A histidine on a strand of the target, a plasmid stabilization system protein from Leptonema illini, offers a binder a ring to pack against and polar groups for hydrogen bonds. Here a 92-residue helical minibinder covers that histidine and its neighbours. All structures and outcomes below are computed predictions, not laboratory measurements.

Target sequence: MKRYKFGEHARQELILTTKGYRAISASLSRRFVKEFQATLSTIRQFPEIGVQSYGGAQKFHLDVFKYTIVYIVLDDIVHIVAVAPQRKKPGYWKDRLRNIHQ

Starting binder: DREKLIKEFEKEKELMLKALDKIGKGEERVEAAKKILRHVYRQIKIAVENKEDIELIISALRAGKKLFKKVGLSDEEIDKVFSKSPFHPEIQ

In silico complex, binder last:
């Protein structure tokens, strides 16, 4: 499985989303984290599985929760660009790609 | 409508899984391909539910086809499986 790194904005999105679900119930939050981890594992096993998007980034949807993992593979590392609500404006994360190349 | 379209994609997935079993049920490469296929069709279902563009569906199928090659399926084997999809000409 490939190594992975969170971009700072993606890490914050994951934290805020997890906290939001915890405010509803601890059980819902645990299910979200479990599905997120399983989805990330799939990406790490099959990095090419994601749908091609802007700037070489790829997208892969969570199954139950309405979120998408946005990532880019550089130097055999999976860089998580966004933990994106599916209702949010497509491509709102595009500017984050500049920070990964630095 | 969307429910009918989702049912048609599930039927395609089942036909493709069956074709994979004929290639070599239990073989590591075939079991990996089946896992990839289930992920692809899950993404397609979500794309349909979200009313996403057909290009996203085609892109998901292309990604699956590429990964089939990486896990060890031959071009002939891949063609036998993906011929079950009406999008086969477009994902060449």
């Amino acid at each position: 499985m490939k190594r992975y790194k969170f971009g700072e904005h993606a890490r914050q999105e994951l934290i805020l989303t997890t906290k939001g679900y915890r405010a509803i119930s601890a059980s819902l939050s645990r299910r979200f984290v479990k599905e997120f981890q399983a989805t990330l594992s799939t990406i790490r096993q099959f990095p090419e599985i994601g749908v091609q998007s802007y700037g070489g980034a790829q997208k892969f949807h969570l199954d139950v929760f309405k979120y998408t993992i946005v990532y880019i593979v550089l130097d055999d590392i999976v860089h998580i660009v966004a933990v994106a609500p599916q209702r949010k404006k497509p491509g709102y994360w595009k500017d984050r790609l500049r920070n990964i190349h630095q | 409508d969307r429910e009918k379209l989702i049912k048609e994609f599930e039927k395609e997935k089942e036909l493709m899984l069956k074709a994979l079993d004929k290639i070599g049920k239990g073989e590591e490469r075939v079991e990996a391909a089946k896992k990839i296929l289930r992920h692809v069709y899950r993404q397609i279902k979500i794309a349909v539910e979200n009313k996403e563009d057909i290009e996203l569906i085609i892109s998901a199928l292309r990604a699956g086809k590429k990964l089939f090659k990486k896990v060890g399926l031959s071009d002939e084997e891949i063609d036998k499986v993906f011929s079950k999809s009406p999008f086969h000409p477009e994902i060449q």

That histidine, H61, meets Q43 and I46 from the binder's helix 2 and E52 from the following loop. Binder helices 2 and 3 also cover the target's hydrophobic F46 and I49, while binder R42, E49 and K70 form salt bridges with target D63, K66 and E48, respectively. Each design is made from the running best and compared with it.

## Design 1

Q: What does K80R, in binder helix 4, do?

A: Predicted binding is essentially unchanged. Neither lysine nor arginine makes lasting contact with the target from here, and the starting design remains the running best.

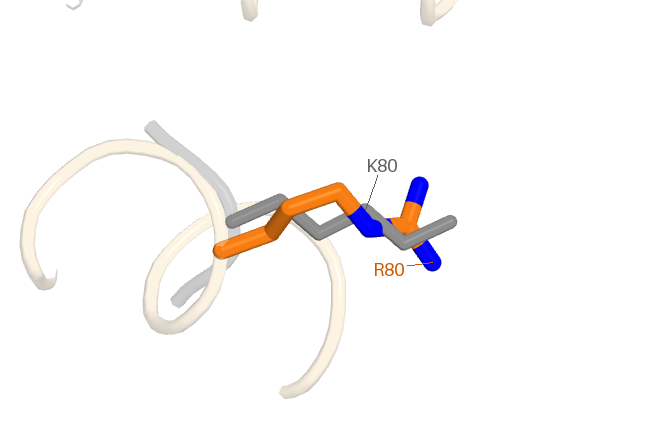
K80R, with no target residue near enough to draw; close-ups show the old side chain in gray, the new in orange and target residues in blue. The close-ups each come from a single predicted structure, whose polar contacts are dashed; only those that persist from model to model count as bonds in the text.

## Design 2

Q: How does E52L/A63G, in the loop and helix 3, fare?

A: Computed binding drops sharply, and the pair is dropped. Binder E52 had hydrogen-bonded to target H61, and A63 had rested on target I49; now the binder cannot be placed reliably. Leucine cannot make that bond and glycine lacks a side chain, so either could be responsible.

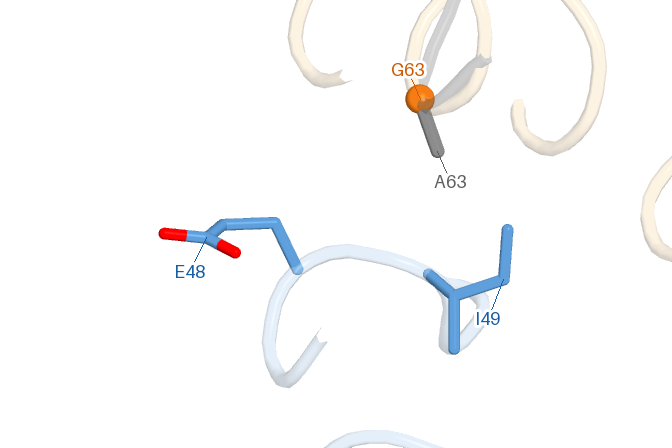
A63G near target E48 and I49, with the variant laid onto the earlier design's pose.

## Design 3

Q: What follows from Q43L/L56M, in helices 2 and 3?

A: This is a far poorer predicted binder, with no dependable pose. Binder Q43 had packed against target F60 and H61 and hydrogen-bonded to the H61 backbone, whereas L56 only grazed target V51. Losing the glutamine amide is a plausible cause, though the mutations are not separated.

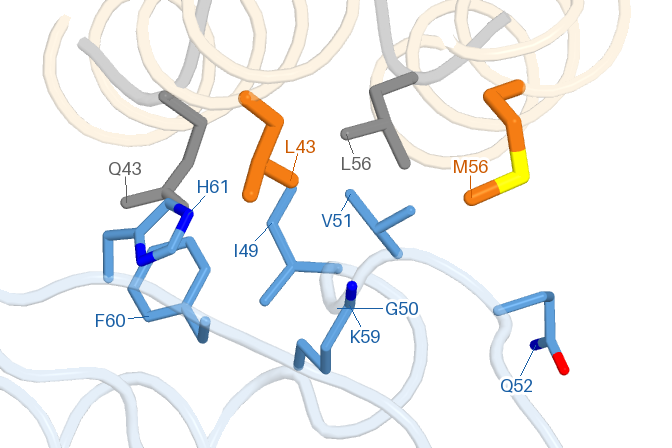
Q43L/L56M with target I49, G50, V51, Q52, K59, F60 and H61.

## Design 4

Q: What happens when I36Y puts an aromatic ring on helix 2?

A: Predicted affinity decreases. Isoleucine had packed against target F46, and with tyrosine the binder's placement is uncertain. The larger, more polar side chain may not fit the same space.

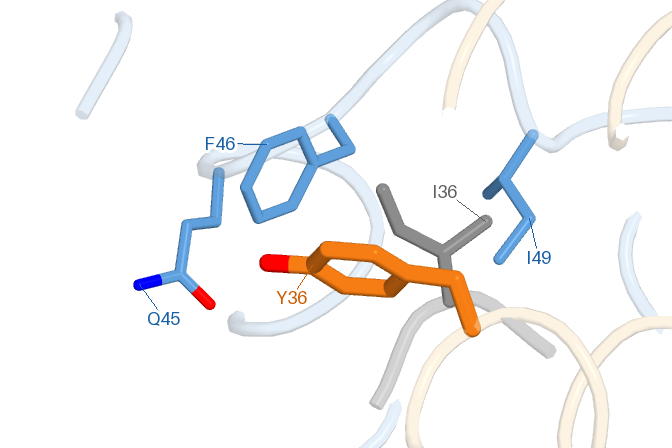
I36Y beside target Q45, F46 and I49.

## Design 5

Q: How does V71I, in helix 3, compare?

A: Computed binding stays about level. Neither side chain engages the target consistently, so the added carbon seems to have little to act on. The starting design is retained.

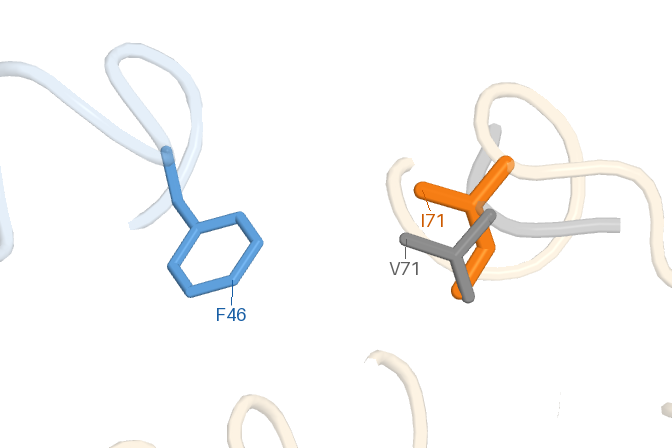
V71I with target F46.

## Design 6

Q: What comes of enlarging a helix 3 alanine with A60L?

A: The mutation is predicted to impair binding. Alanine only brushes target V51, while leucine packs against it, and binder V40 gains contact with target I49. These added contacts do not explain the decline.

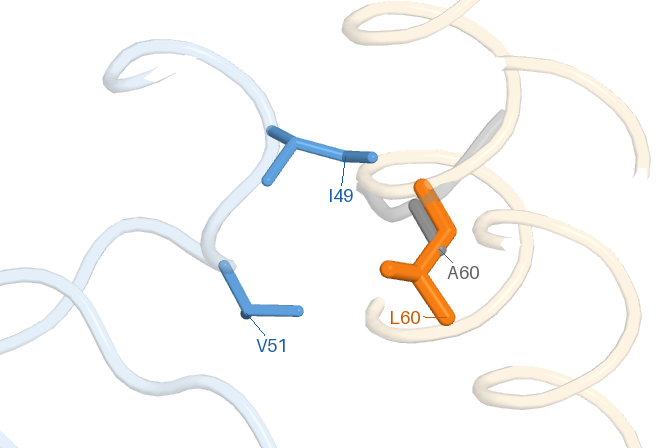
A60L near target I49 and V51.

## Design 7

Q: What is the effect of E52M in the binder's loop?

A: Predicted binding is greatly reduced, and no reliable pose emerges. Methionine has glutamate's reach but lacks the carboxylate that bonded to target H61, which suggests that charge or polarity matters here.

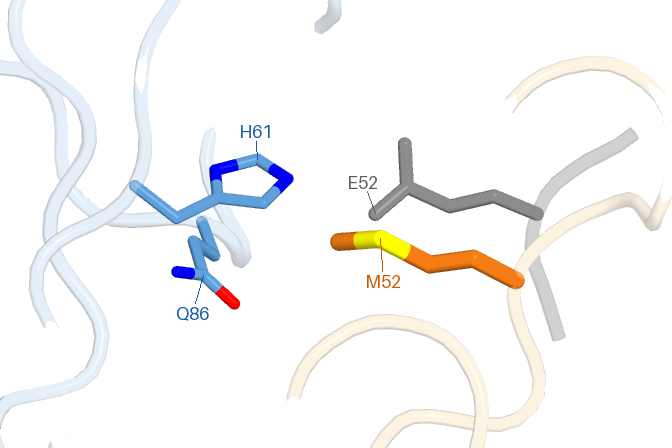
E52M with target H61 and Q86.

## Design 8

Q: What happens when L56E puts a charge on helix 3?

A: Computed binding goes up, making this the running best. Where leucine hardly reached target V51, glutamate packs against it, forms a salt bridge with target K59 and hydrogen-bonds to H61. Binder E52 loses its own bond to H61, but the new interactions appear to outweigh that.

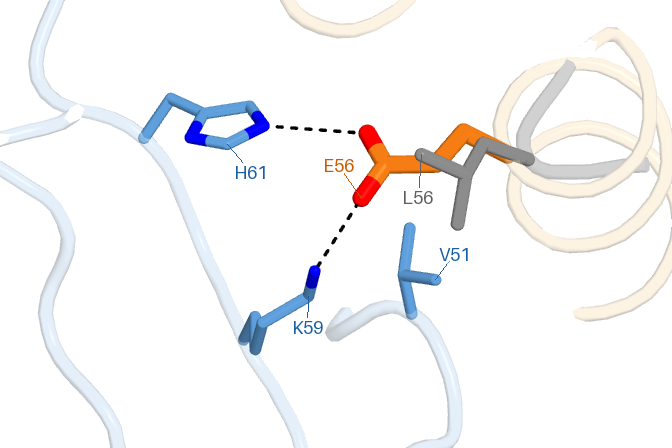
L56E among target V51, K59 and H61.

## Design 9

Q: With E56 in place, how does E56D/S59L in helix 3 fare?

A: Predicted binding is improved, and both mutations are carried forward. The shorter D56 only skims target V51 and K59. Binder L59 keeps serine's contact with V51 but loses its hydrogen bond to the target Q52 backbone.

Elsewhere, binder E52 regains its bond to H61 and H39 meets target F60, while binder K35 and I46 lose contact with target Q45 and D63, respectively. This comparison alone cannot credit either mutation.

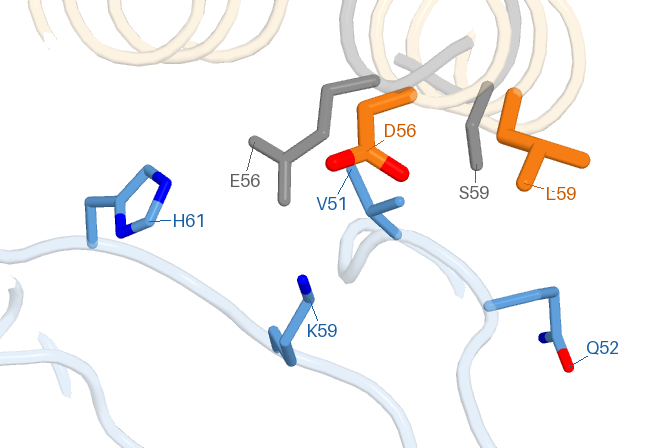
E56D/S59L with target V51, Q52, K59 and H61.

## Design 10

Q: What does A63F do in helix 3?

A: Predicted affinity falls steeply, and the binder has no settled pose. Alanine's methyl group already lies against target I49, so a phenyl ring probably finds too little room.

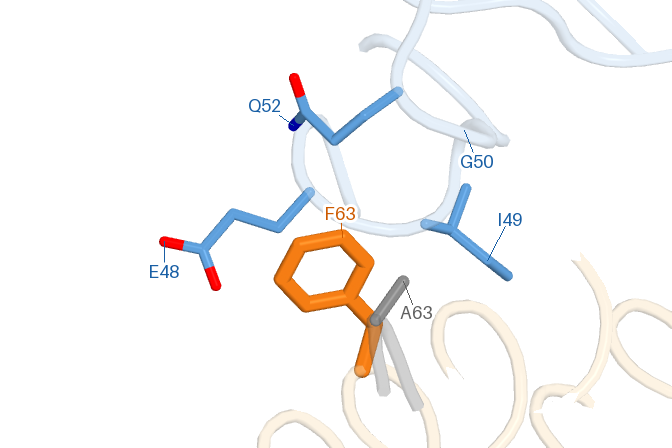
A63F near target E48, I49, G50 and Q52.

## Design 11

Q: How does the binder respond to I36M in helix 2?

A: It becomes a much poorer predicted binder. Methionine still meets target F46, but binder K35 loses its packing on F46, as does A63 on target I49. Given the tyrosine result too, isoleucine's compact, branched shape may help seat both helices.

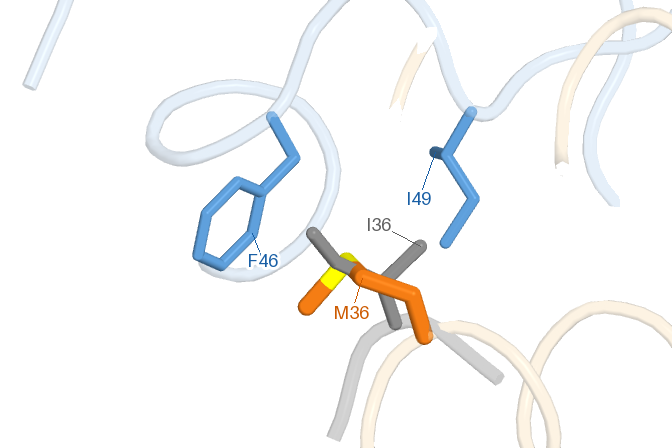
I36M beside target F46 and I49.

## Design 12

Q: What follows when E52K reverses a charge in the loop?

A: Computed binding goes far down, and the pose becomes uncertain. Lysine cannot accept a hydrogen bond from target H61 as glutamate can, and it may be repelled by target K59.

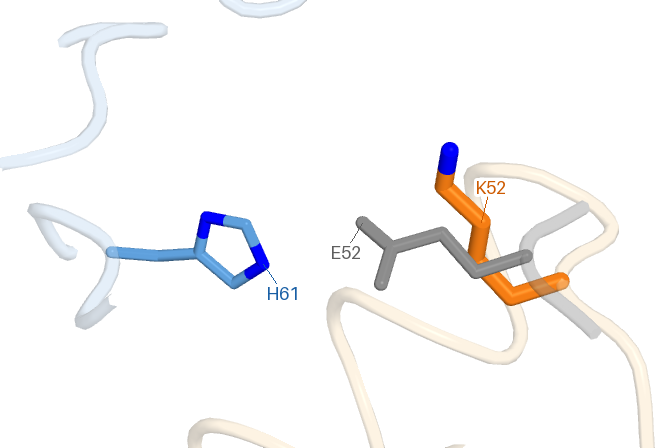
E52K with target H61.

## Design 13

Q: What is the result of L59T in helix 3?

A: Predicted binding is sharply reduced. Threonine keeps leucine's contact with target V51 and also packs on Q52, so the contacts offer no clear explanation. Its weaker tendency to form helices may contribute.

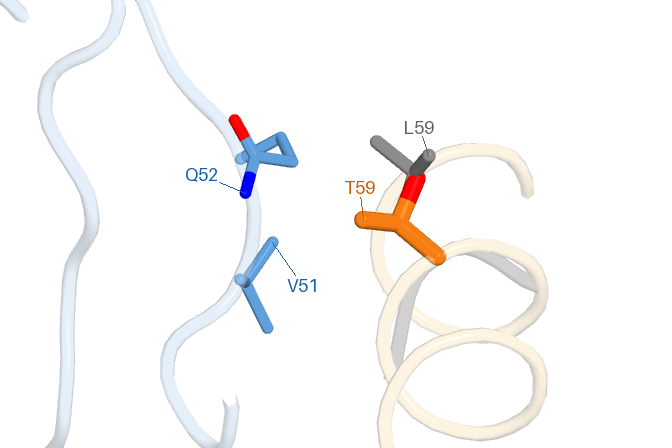
L59T beside target V51 and Q52.

## Design 14

Q: How does E52D/A60I, in the loop and helix 3, turn out?

A: The pair is predicted to impair binding severely. Aspartate keeps the charge but scarcely reaches target H61, losing the hydrogen bond, while isoleucine packs against target V51, which alanine only grazed. Either may be costly, since A60L also lowers predicted binding.

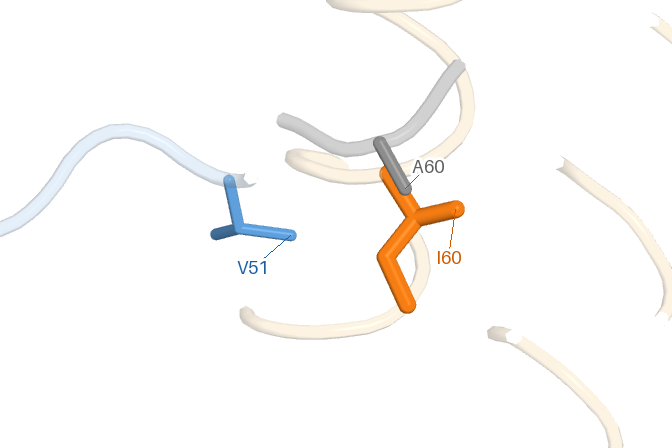
A60I with target V51.

## Design 15

Q: What does I46S/L59Y do across helices 2 and 3?

A: Predicted affinity decreases greatly, leaving no trustworthy pose. Binder I46 had lain against target H61, and L59 against target V51. Serine removes hydrophobic surface and tyrosine adds bulk, but their effects cannot be told apart.

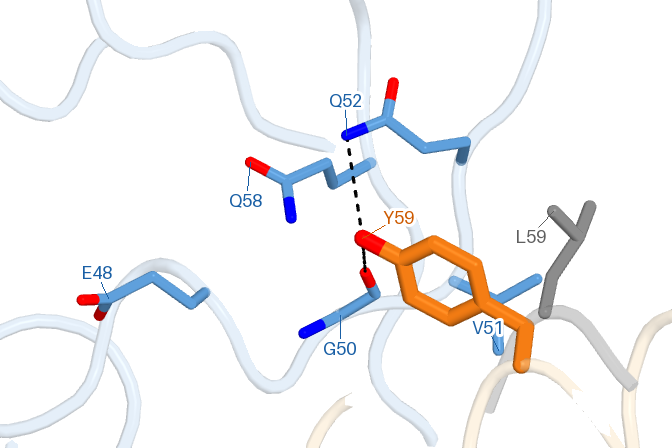
L59Y with target E48, G50, V51, Q52 and Q58.

## Design 16

Q: What happens when D56L restores the starting residue in helix 3?

A: Computed binding goes down, so design 9 remains the running best. Both side chains lightly touch target V51, but only aspartate approaches target K59. As with L56E, attraction between an acid and that lysine is a likely reason.

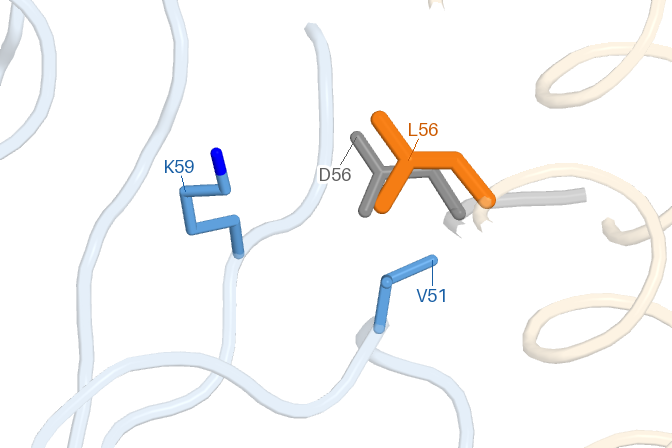
D56L near target V51 and K59.

## Design 17

Q: What happens when L59S restores the starting residue a turn further along?

A: Predicted affinity increases, and this becomes the running best. Serine packs on target V51, as leucine did, and recovers the hydrogen bond to the Q52 backbone, which may explain the gain. Binder E52 also forms a salt bridge with target K59. Only E56D now separates this design from design 8, suggesting that aspartate drives the gain in design 9.

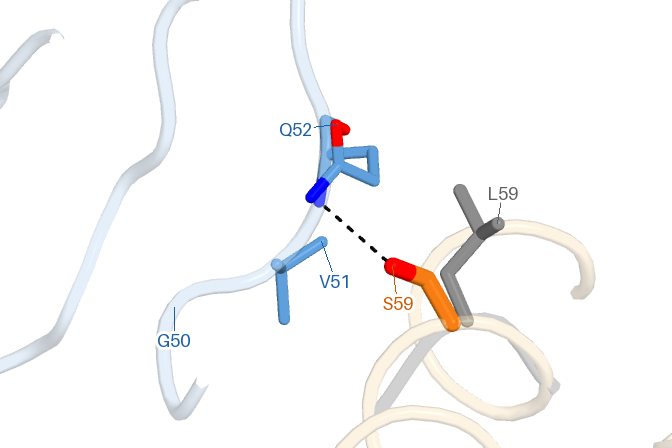
L59S with target G50, V51 and Q52.

## Design 18

Q: What comes of enlarging a helix 2 alanine with A47I?

A: The result is a better predicted binder, and the mutation is kept. Alanine had no consistent target contact, whereas isoleucine just reaches target V51 and H61. It may fill a small gap, though such light contact leaves the reason uncertain.

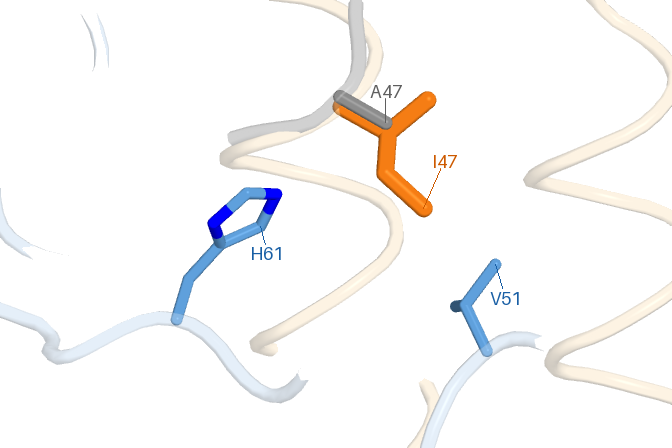
A47I near target V51 and H61.

## The final design

Design 18 is the overall best. It differs from the start by A47I/L56D, and its predicted binding is greatly improved, with a confidently modelled interface.

Final binder: DREKLIKEFEKEKELMLKALDKIGKGEERVEAAKKILRHVYRQIKIIVENKEDIEDIISALRAGKKLFKKVGLSDEEIDKVFSKSPFHPEIQ

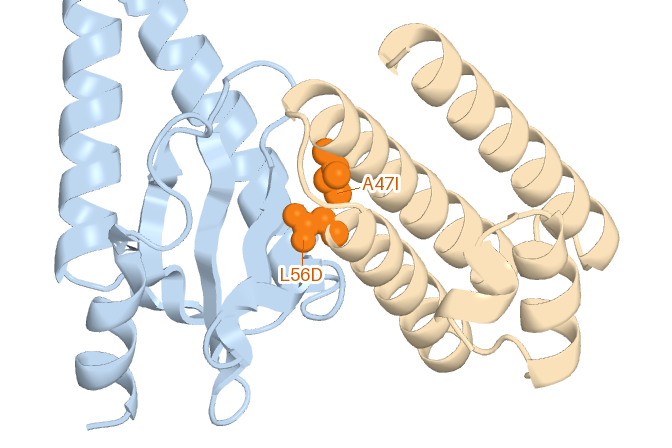
The whole final complex, with the target in pale blue, the binder in pale orange and the A47I/L56D side chains as orange spheres.

## What this target wants from a binder

Around target H61, the predictions favor a mix of packing and hydrogen bonding: binder Q43 bonded to its backbone, I46 against it, I47 close by and glutamate at position 52. Every design replacing E52 has much lower computed binding, although design 8 improves without its bond to H61, so that bond is probably only part of its role.

Near target V51, Q52 and K59, they favor an acid at binder position 56, preferably aspartate, and serine at 59. In the final model both pack on V51, with D56 forming a salt bridge to K59 and S59 bonding to the Q52 backbone.

Over target F46 and I49, they favor isoleucine at binder position 36 and a small alanine at 63. Binder K35, H39 and L67 also cover this patch, while R42, N50 and K70 meet target D63, Q86 and E48, respectively; alternatives at those positions are untested.

The predictions argue against extra bulk at binder positions 60 and 63, tyrosine or methionine at 36, threonine at 59, and neutral or positive replacements at 52. Added contact alone does not ensure better predicted binding, which seems to depend on each side chain matching the local space and charge.